Interviewer: The target is an antibiotic biosynthesis monooxygenase from a Solirubrobacterales bacterium, possibly just one domain of it, and the binder is a nanobody.

The target sequence is: MTITVCVDMEFKPEEIDDVVAGLAAMLPDTRAFDGCLSVHTVQRADDPAHVRLIERWESRAAQERYAAWRAQSPNGLADAFVTPPAFTYFDELPDV

The starting binder is: QVQLQESGGGLVQAGGSLRLSCAASGRDSPLVQYGWFRQAPGKEREFVTAINGVWGYKNYADSVKGRFTISRDNAKNTAYLQMNSLKPEDTAVYYCAGQNRAVNSPSGEYDYWGQGTQVTVSS

How does it sit?

Designer: Structures and outcomes here are computed rather than measured, with every effect resting on a structure prediction model's score for the interface. Numbering is sequential along each chain, not by an antibody scheme.

In CDR2, the binder's Trp55 nestles among the target's Val7, Met9, Leu23, Met26, Leu53, Leu77, Phe81 and Phe87. Beside it, Tyr57 covers the target loop at Phe81, Thr83, Pro84 and Pro85. The binder's Val32 and Val54 lean on the target helix around Ala67. CDR3 reaches the target's Arg60 and Glu64, and its Ala102 and Asn104 hydrogen-bond to a target strand at Tyr89 and Phe87, respectively.

Interviewer: What happens with the binder's Asn104 to Val?

Designer: Predicted affinity is far lower. Asn104 rests on the target's Ala86 and Phe87 and hydrogen-bonds to the Phe87 backbone. Valine's side chain cannot make that bond, which may be why the model finds no reliable pose.

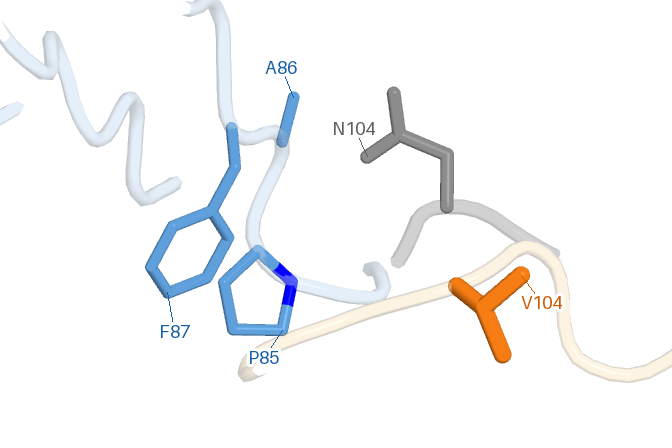
Asn104 to Val is shown near Pro85, Ala86 and Phe87, with the old side chain gray, the new one orange and target residues blue. In every panel, a dashed line is a polar contact in that particular model; the discussion ignores those that don't recur across predictions.

Interviewer: And Tyr57 to Ile together with Arg101 to Lys?

Designer: The pair scores far below the parent sequence, our best design so far. Tyr57 lies on the target loop around Pro84, and Arg101 against the target's Arg60 and Tyr89. Both mutations remove flat groups suited to stacking, but without a trustworthy pose I can't apportion the loss.

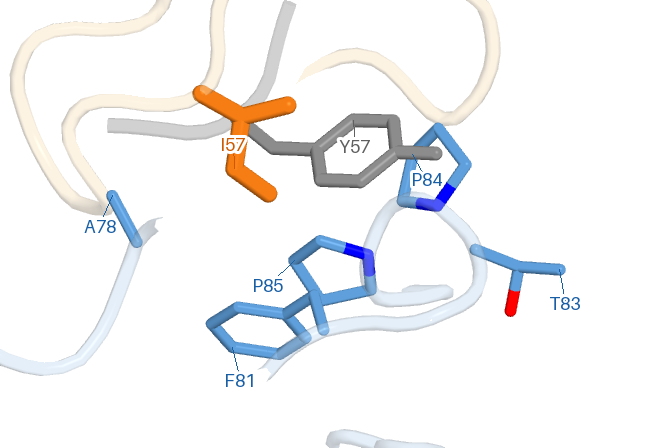
Tyr57 to Ile is shown with the target's Ala78, Phe81, Thr83, Pro84 and Pro85.

Interviewer: What about Gly56 to Leu, in CDR2?

Designer: Predicted affinity decreases. Glycine only grazes the target's Ala78. Leucine reaches the target's Pro74, but the neighboring Trp55 loses the target's Val7. The added bulk may shift the tryptophan out of its best position.

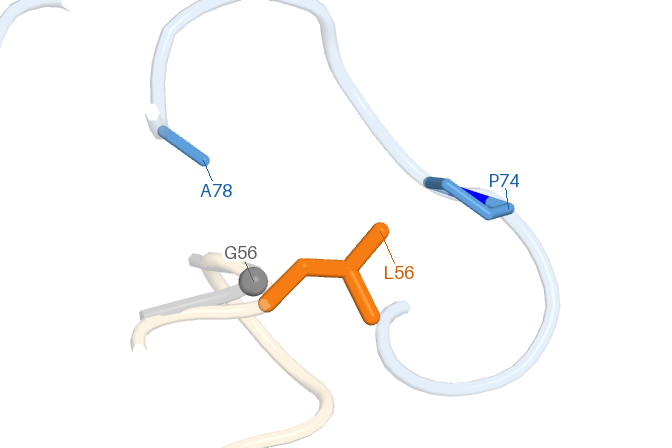
Gly56 to Leu appears beside the target's Pro74 and Ala78.

Interviewer: The next step combines Gly53 to Leu and Tyr57 to Val.

Designer: Predicted affinity increases, and this becomes the parent sequence. Where glycine hardly meets the target helix, the binder's Leu53 now rests on Ala71. Val57 keeps the target's Phe81, Pro84 and Pro85, trading Thr83 for Ala78. Both put aliphatic side chains on nonpolar surface, though neither can be credited alone.

Elsewhere, the binder's Pro30 moves from Gln72 to Ala68, Val32 gains Ala71, and Asn52 gains Phe87. Trp55 gives up the target's Leu77, and Asn104 its packing on Phe87.

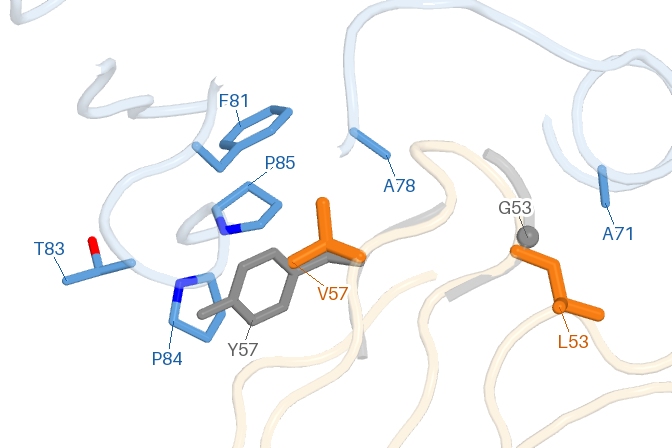
Gly53 to Leu and Tyr57 to Val are shown with the target's Ala71, Ala78, Phe81, Thr83, Pro84 and Pro85.

Interviewer: How does the binder's Leu53 to Trp fare?

Designer: It is far inferior by the score. Leucine sits against the target's Ala71, whereas tryptophan leaves the placement of the binder uncertain. The indole may be too large to fit beside that helix.

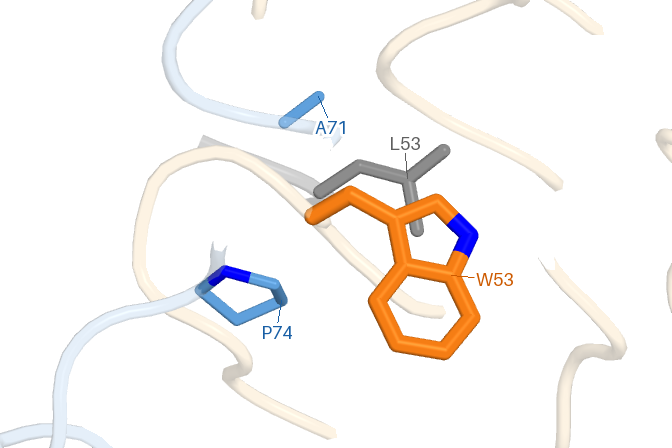
Leu53 to Trp is drawn near the target's Ala71 and Pro74.

Interviewer: And the binder's Leu53 to Val with Trp55 to Phe?

Designer: Predicted affinity decreases sharply, and no dependable pose emerges. Valine might fall short of the target's Ala71, and phenylalanine might underfill the hydrophobic pocket that Trp55 occupies. Either mutation, or both, could be responsible.

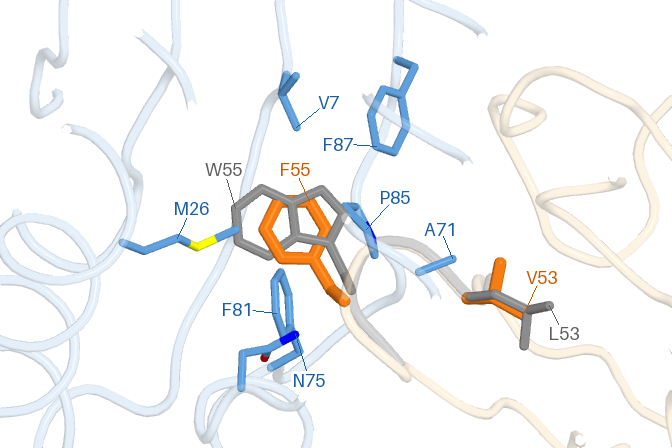
Leu53 to Val and Trp55 to Phe appear with the target's Val7, Met26, Ala71, Asn75, Phe81, Pro85 and Phe87.

Interviewer: What does Asn100 to His do in CDR3?

Designer: It scores above the parent sequence and is carried forward. Asn100 by now only brushes the target's Glu64, while histidine packs against it. The binder's Asp111 also gains a salt bridge with the target's Arg60. The polar ring plausibly suits the acidic neighbor and helps settle the loop.

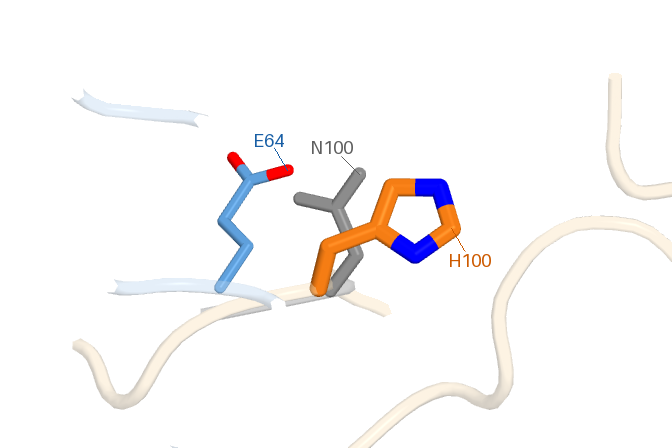
Asn100 to His is shown next to the target's Glu64.

Interviewer: Then Val54 to Tyr with Asn59 to Gln?

Designer: Predicted affinity is lower. Tyr54 keeps valine's contacts with the target's Ala67 and Arg70, adds Tyr66 and Phe87, and hydrogen-bonds to Tyr66. Gln59 touches the target's Pro84, as asparagine does. However, the binder's Asn52 loses Phe87, and Trp55 loses Leu23 while picking up Asn75. The ring may displace its neighbors, although this step doesn't separate the mutations.

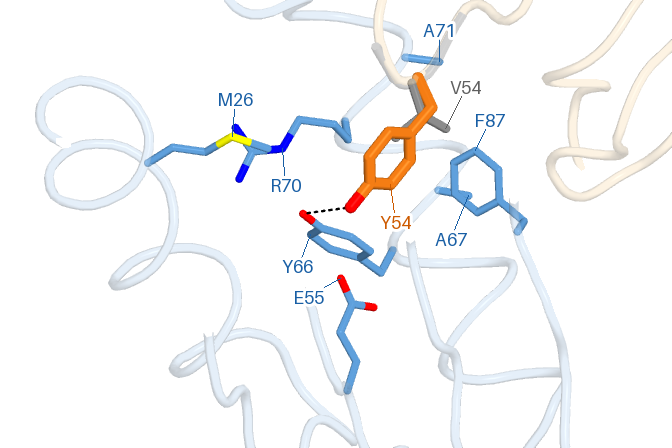
Val54 to Tyr is drawn among the target's Met26, Glu55, Tyr66, Ala67, Arg70, Ala71 and Phe87.

Interviewer: What comes of Val57 to Phe?

Designer: The variant is inferior by the score. Valine touches the target's Ala78, Phe81, Pro84 and Pro85, but phenylalanine retains only Pro85. Again the binder's Asn52 loses Phe87 and Trp55 loses Leu23. With Leu53 in the binder, the compact side chain seems to fit this target loop better.

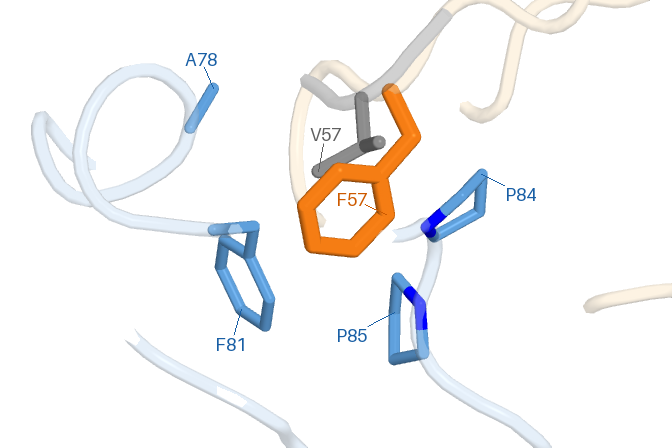
Val57 to Phe is shown against the target's Ala78, Phe81, Pro84 and Pro85.

Interviewer: The binder's Arg101 lies near a like charge, the target's Arg60. What about Arg101 to Ser?

Designer: Predicted affinity is much lower. Serine touches the target's Glu64 in place of Arg60 and Tyr89. The binder's Asp111 loses its salt bridge, and Asn104 loses both Ala86 and its bond to the Phe87 backbone. New contacts, from Trp55 to Leu77 and from Pro106 to Pro84, don't compensate. Arginine's packing appears to brace CDR3, outweighing any repulsion.

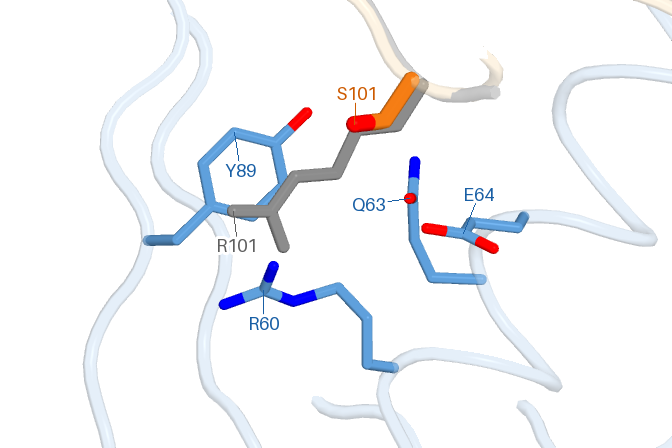
Arg101 to Ser appears with the target's Arg60, Gln63, Glu64 and Tyr89.

Interviewer: And Val54 to Phe on its own?

Designer: That scores well below the parent sequence. Phenylalanine keeps the target's Ala67 and Arg70, adds Met26 and Tyr66, and makes a backbone hydrogen bond to Asn75. Yet Trp55, though regaining Leu77, loses the target's Leu23 and Leu53, and the binder's Asn52 loses Phe87. The ring probably gains its contacts at the tryptophan's expense.

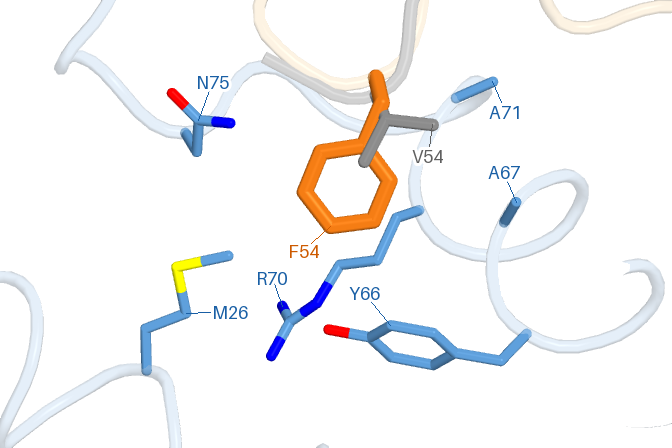
Val54 to Phe is shown with the target's Met26, Tyr66, Ala67, Arg70, Ala71 and Asn75.

Interviewer: How about Gln99 to Tyr, in CDR3?

Designer: Predicted affinity decreases steeply. Gln99 makes only glancing contact with the target's Arg60, and tyrosine yields no convincing pose. The ring might disturb the shape of CDR3, but the contacts don't explain so large a loss.

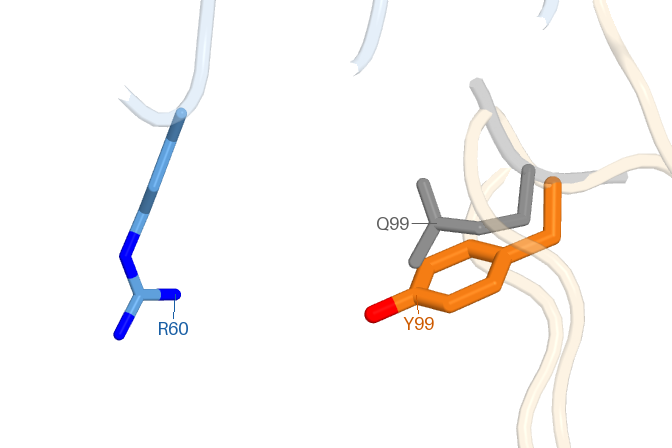
Gln99 to Tyr is drawn beside the target's Arg60.

Interviewer: What is the effect of His100 to Gln?

Designer: Predicted affinity is lower with glutamine. It still packs against the target's Glu64, while the binder's Asn52 slips off Phe87. Since histidine outscores both amides tried here, its ring may matter more than simply reaching Glu64.

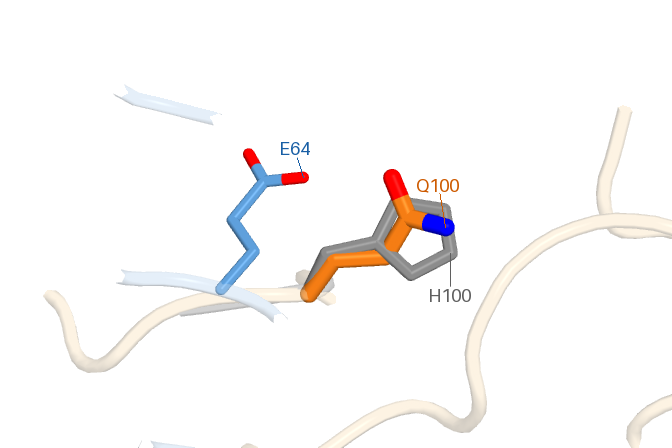
His100 to Gln appears next to the target's Glu64.

Interviewer: And Pro106 to Asp, further along CDR3?

Designer: This is superior by the score and becomes the parent sequence. Neither residue holds a consistent contact with the target, so the contacts offer no explanation. A change in loop flexibility or charge is only a guess.

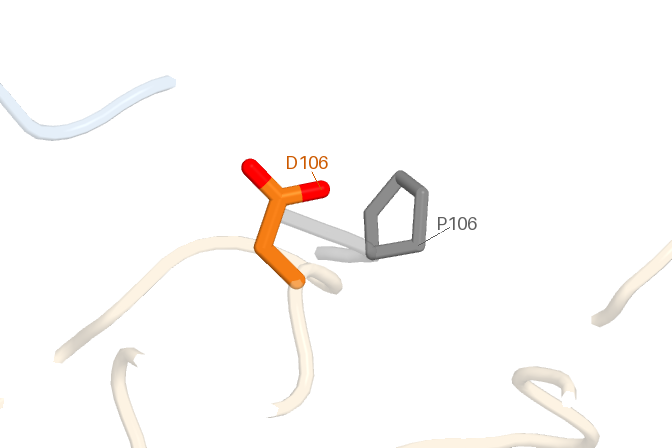
Pro106 to Asp is shown with the old binder laid onto the new pose and no target residue close enough to draw.

Interviewer: What about Val54 to Ile?

Designer: Isoleucine scores below valine. Both touch the target's Ala67 and Arg70, so the contacts don't reveal why. Together with the aromatic variants, the result suggests little room for anything larger than valine.

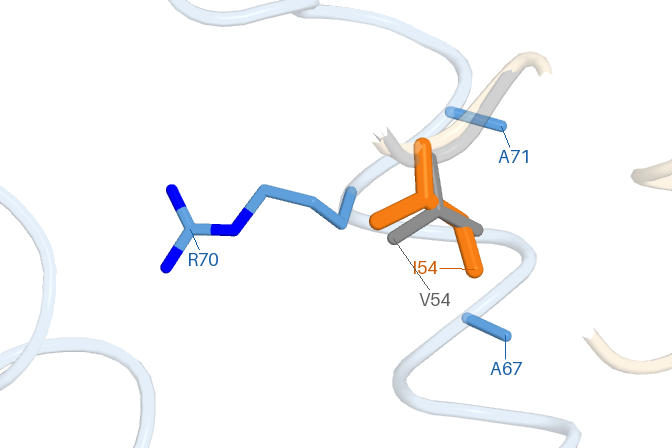
Val54 to Ile is shown with the target's Ala67, Arg70 and Ala71.

Interviewer: And Asn52 to Trp, in CDR2?

Designer: Predicted affinity is far lower. Asn52 only skims the target's Phe87 at this point, whereas tryptophan packs on Pro85 and Phe87. The binder's Trp55 also gains Leu77, and Gln99 hydrogen-bonds to Arg60. But the binder's Val32 and Leu53 both leave Ala71, and Trp55 loses Val7. Bulk on the strand side may lever the binder off the helix.

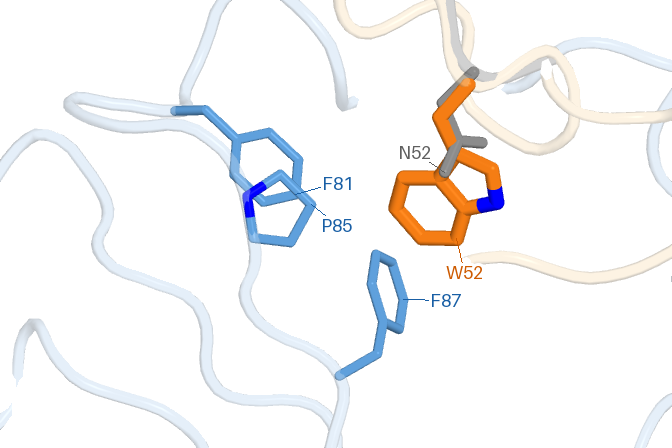
Asn52 to Trp is drawn near the target's Phe81, Pro85 and Phe87.

Interviewer: Which design is best overall?

Designer: The one carrying Gly53 to Leu, Tyr57 to Val, Asn100 to His and Pro106 to Asp. Its predicted affinity is far higher than the starting design's, and its interface is modelled with confidence.

Its sequence is: QVQLQESGGGLVQAGGSLRLSCAASGRDSPLVQYGWFRQAPGKEREFVTAINLVWGVKNYADSVKGRFTISRDNAKNTAYLQMNSLKPEDTAVYYCAGQHRAVNSDSGEYDYWGQGTQVTVSS

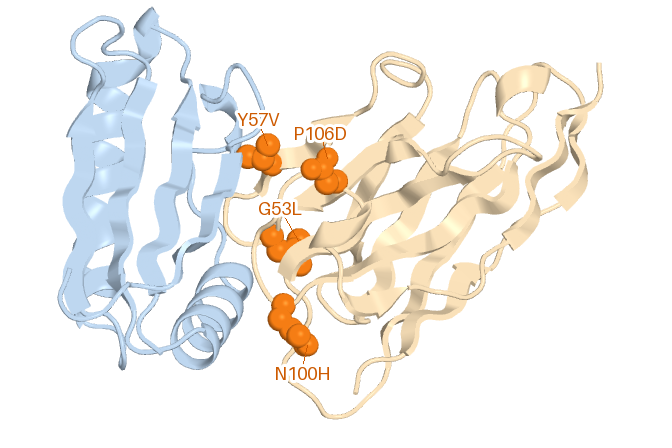
The final complex is shown with the target pale blue, the binder pale orange and the side chains that differ from the start as orange spheres.

Interviewer: What does this target want from a binder?

Designer: The predictions favor a large hydrophobic anchor, the binder's Trp55, in the pocket lined by the target's Val7, Met9, Leu23, Met26, Leu53, Phe81 and Phe87. Around it they favor modest aliphatic side chains: the binder's Val32, Leu53 and Val54 on the helix from Ala67 to Ala71, and Val57 on the loop around Pro84. Position 56 does better as glycine than as leucine.

In CDR3, they favor His100 against the target's Glu64, Arg101 against Arg60 and Tyr89, and Asp111 paired with Arg60. Ala102 and Asn104 supply hydrogen bonds to the target strand, while Asp106 is preferred without a steady contact.

They disfavor shortening Arg101 to serine, giving up Asn104's polar side chain, and adding aromatic bulk at binder positions 52, 53, 54, 57 or 99. Extra contacts from a bigger side chain repeatedly accompany lower predicted affinity when Trp55 loses part of its pocket.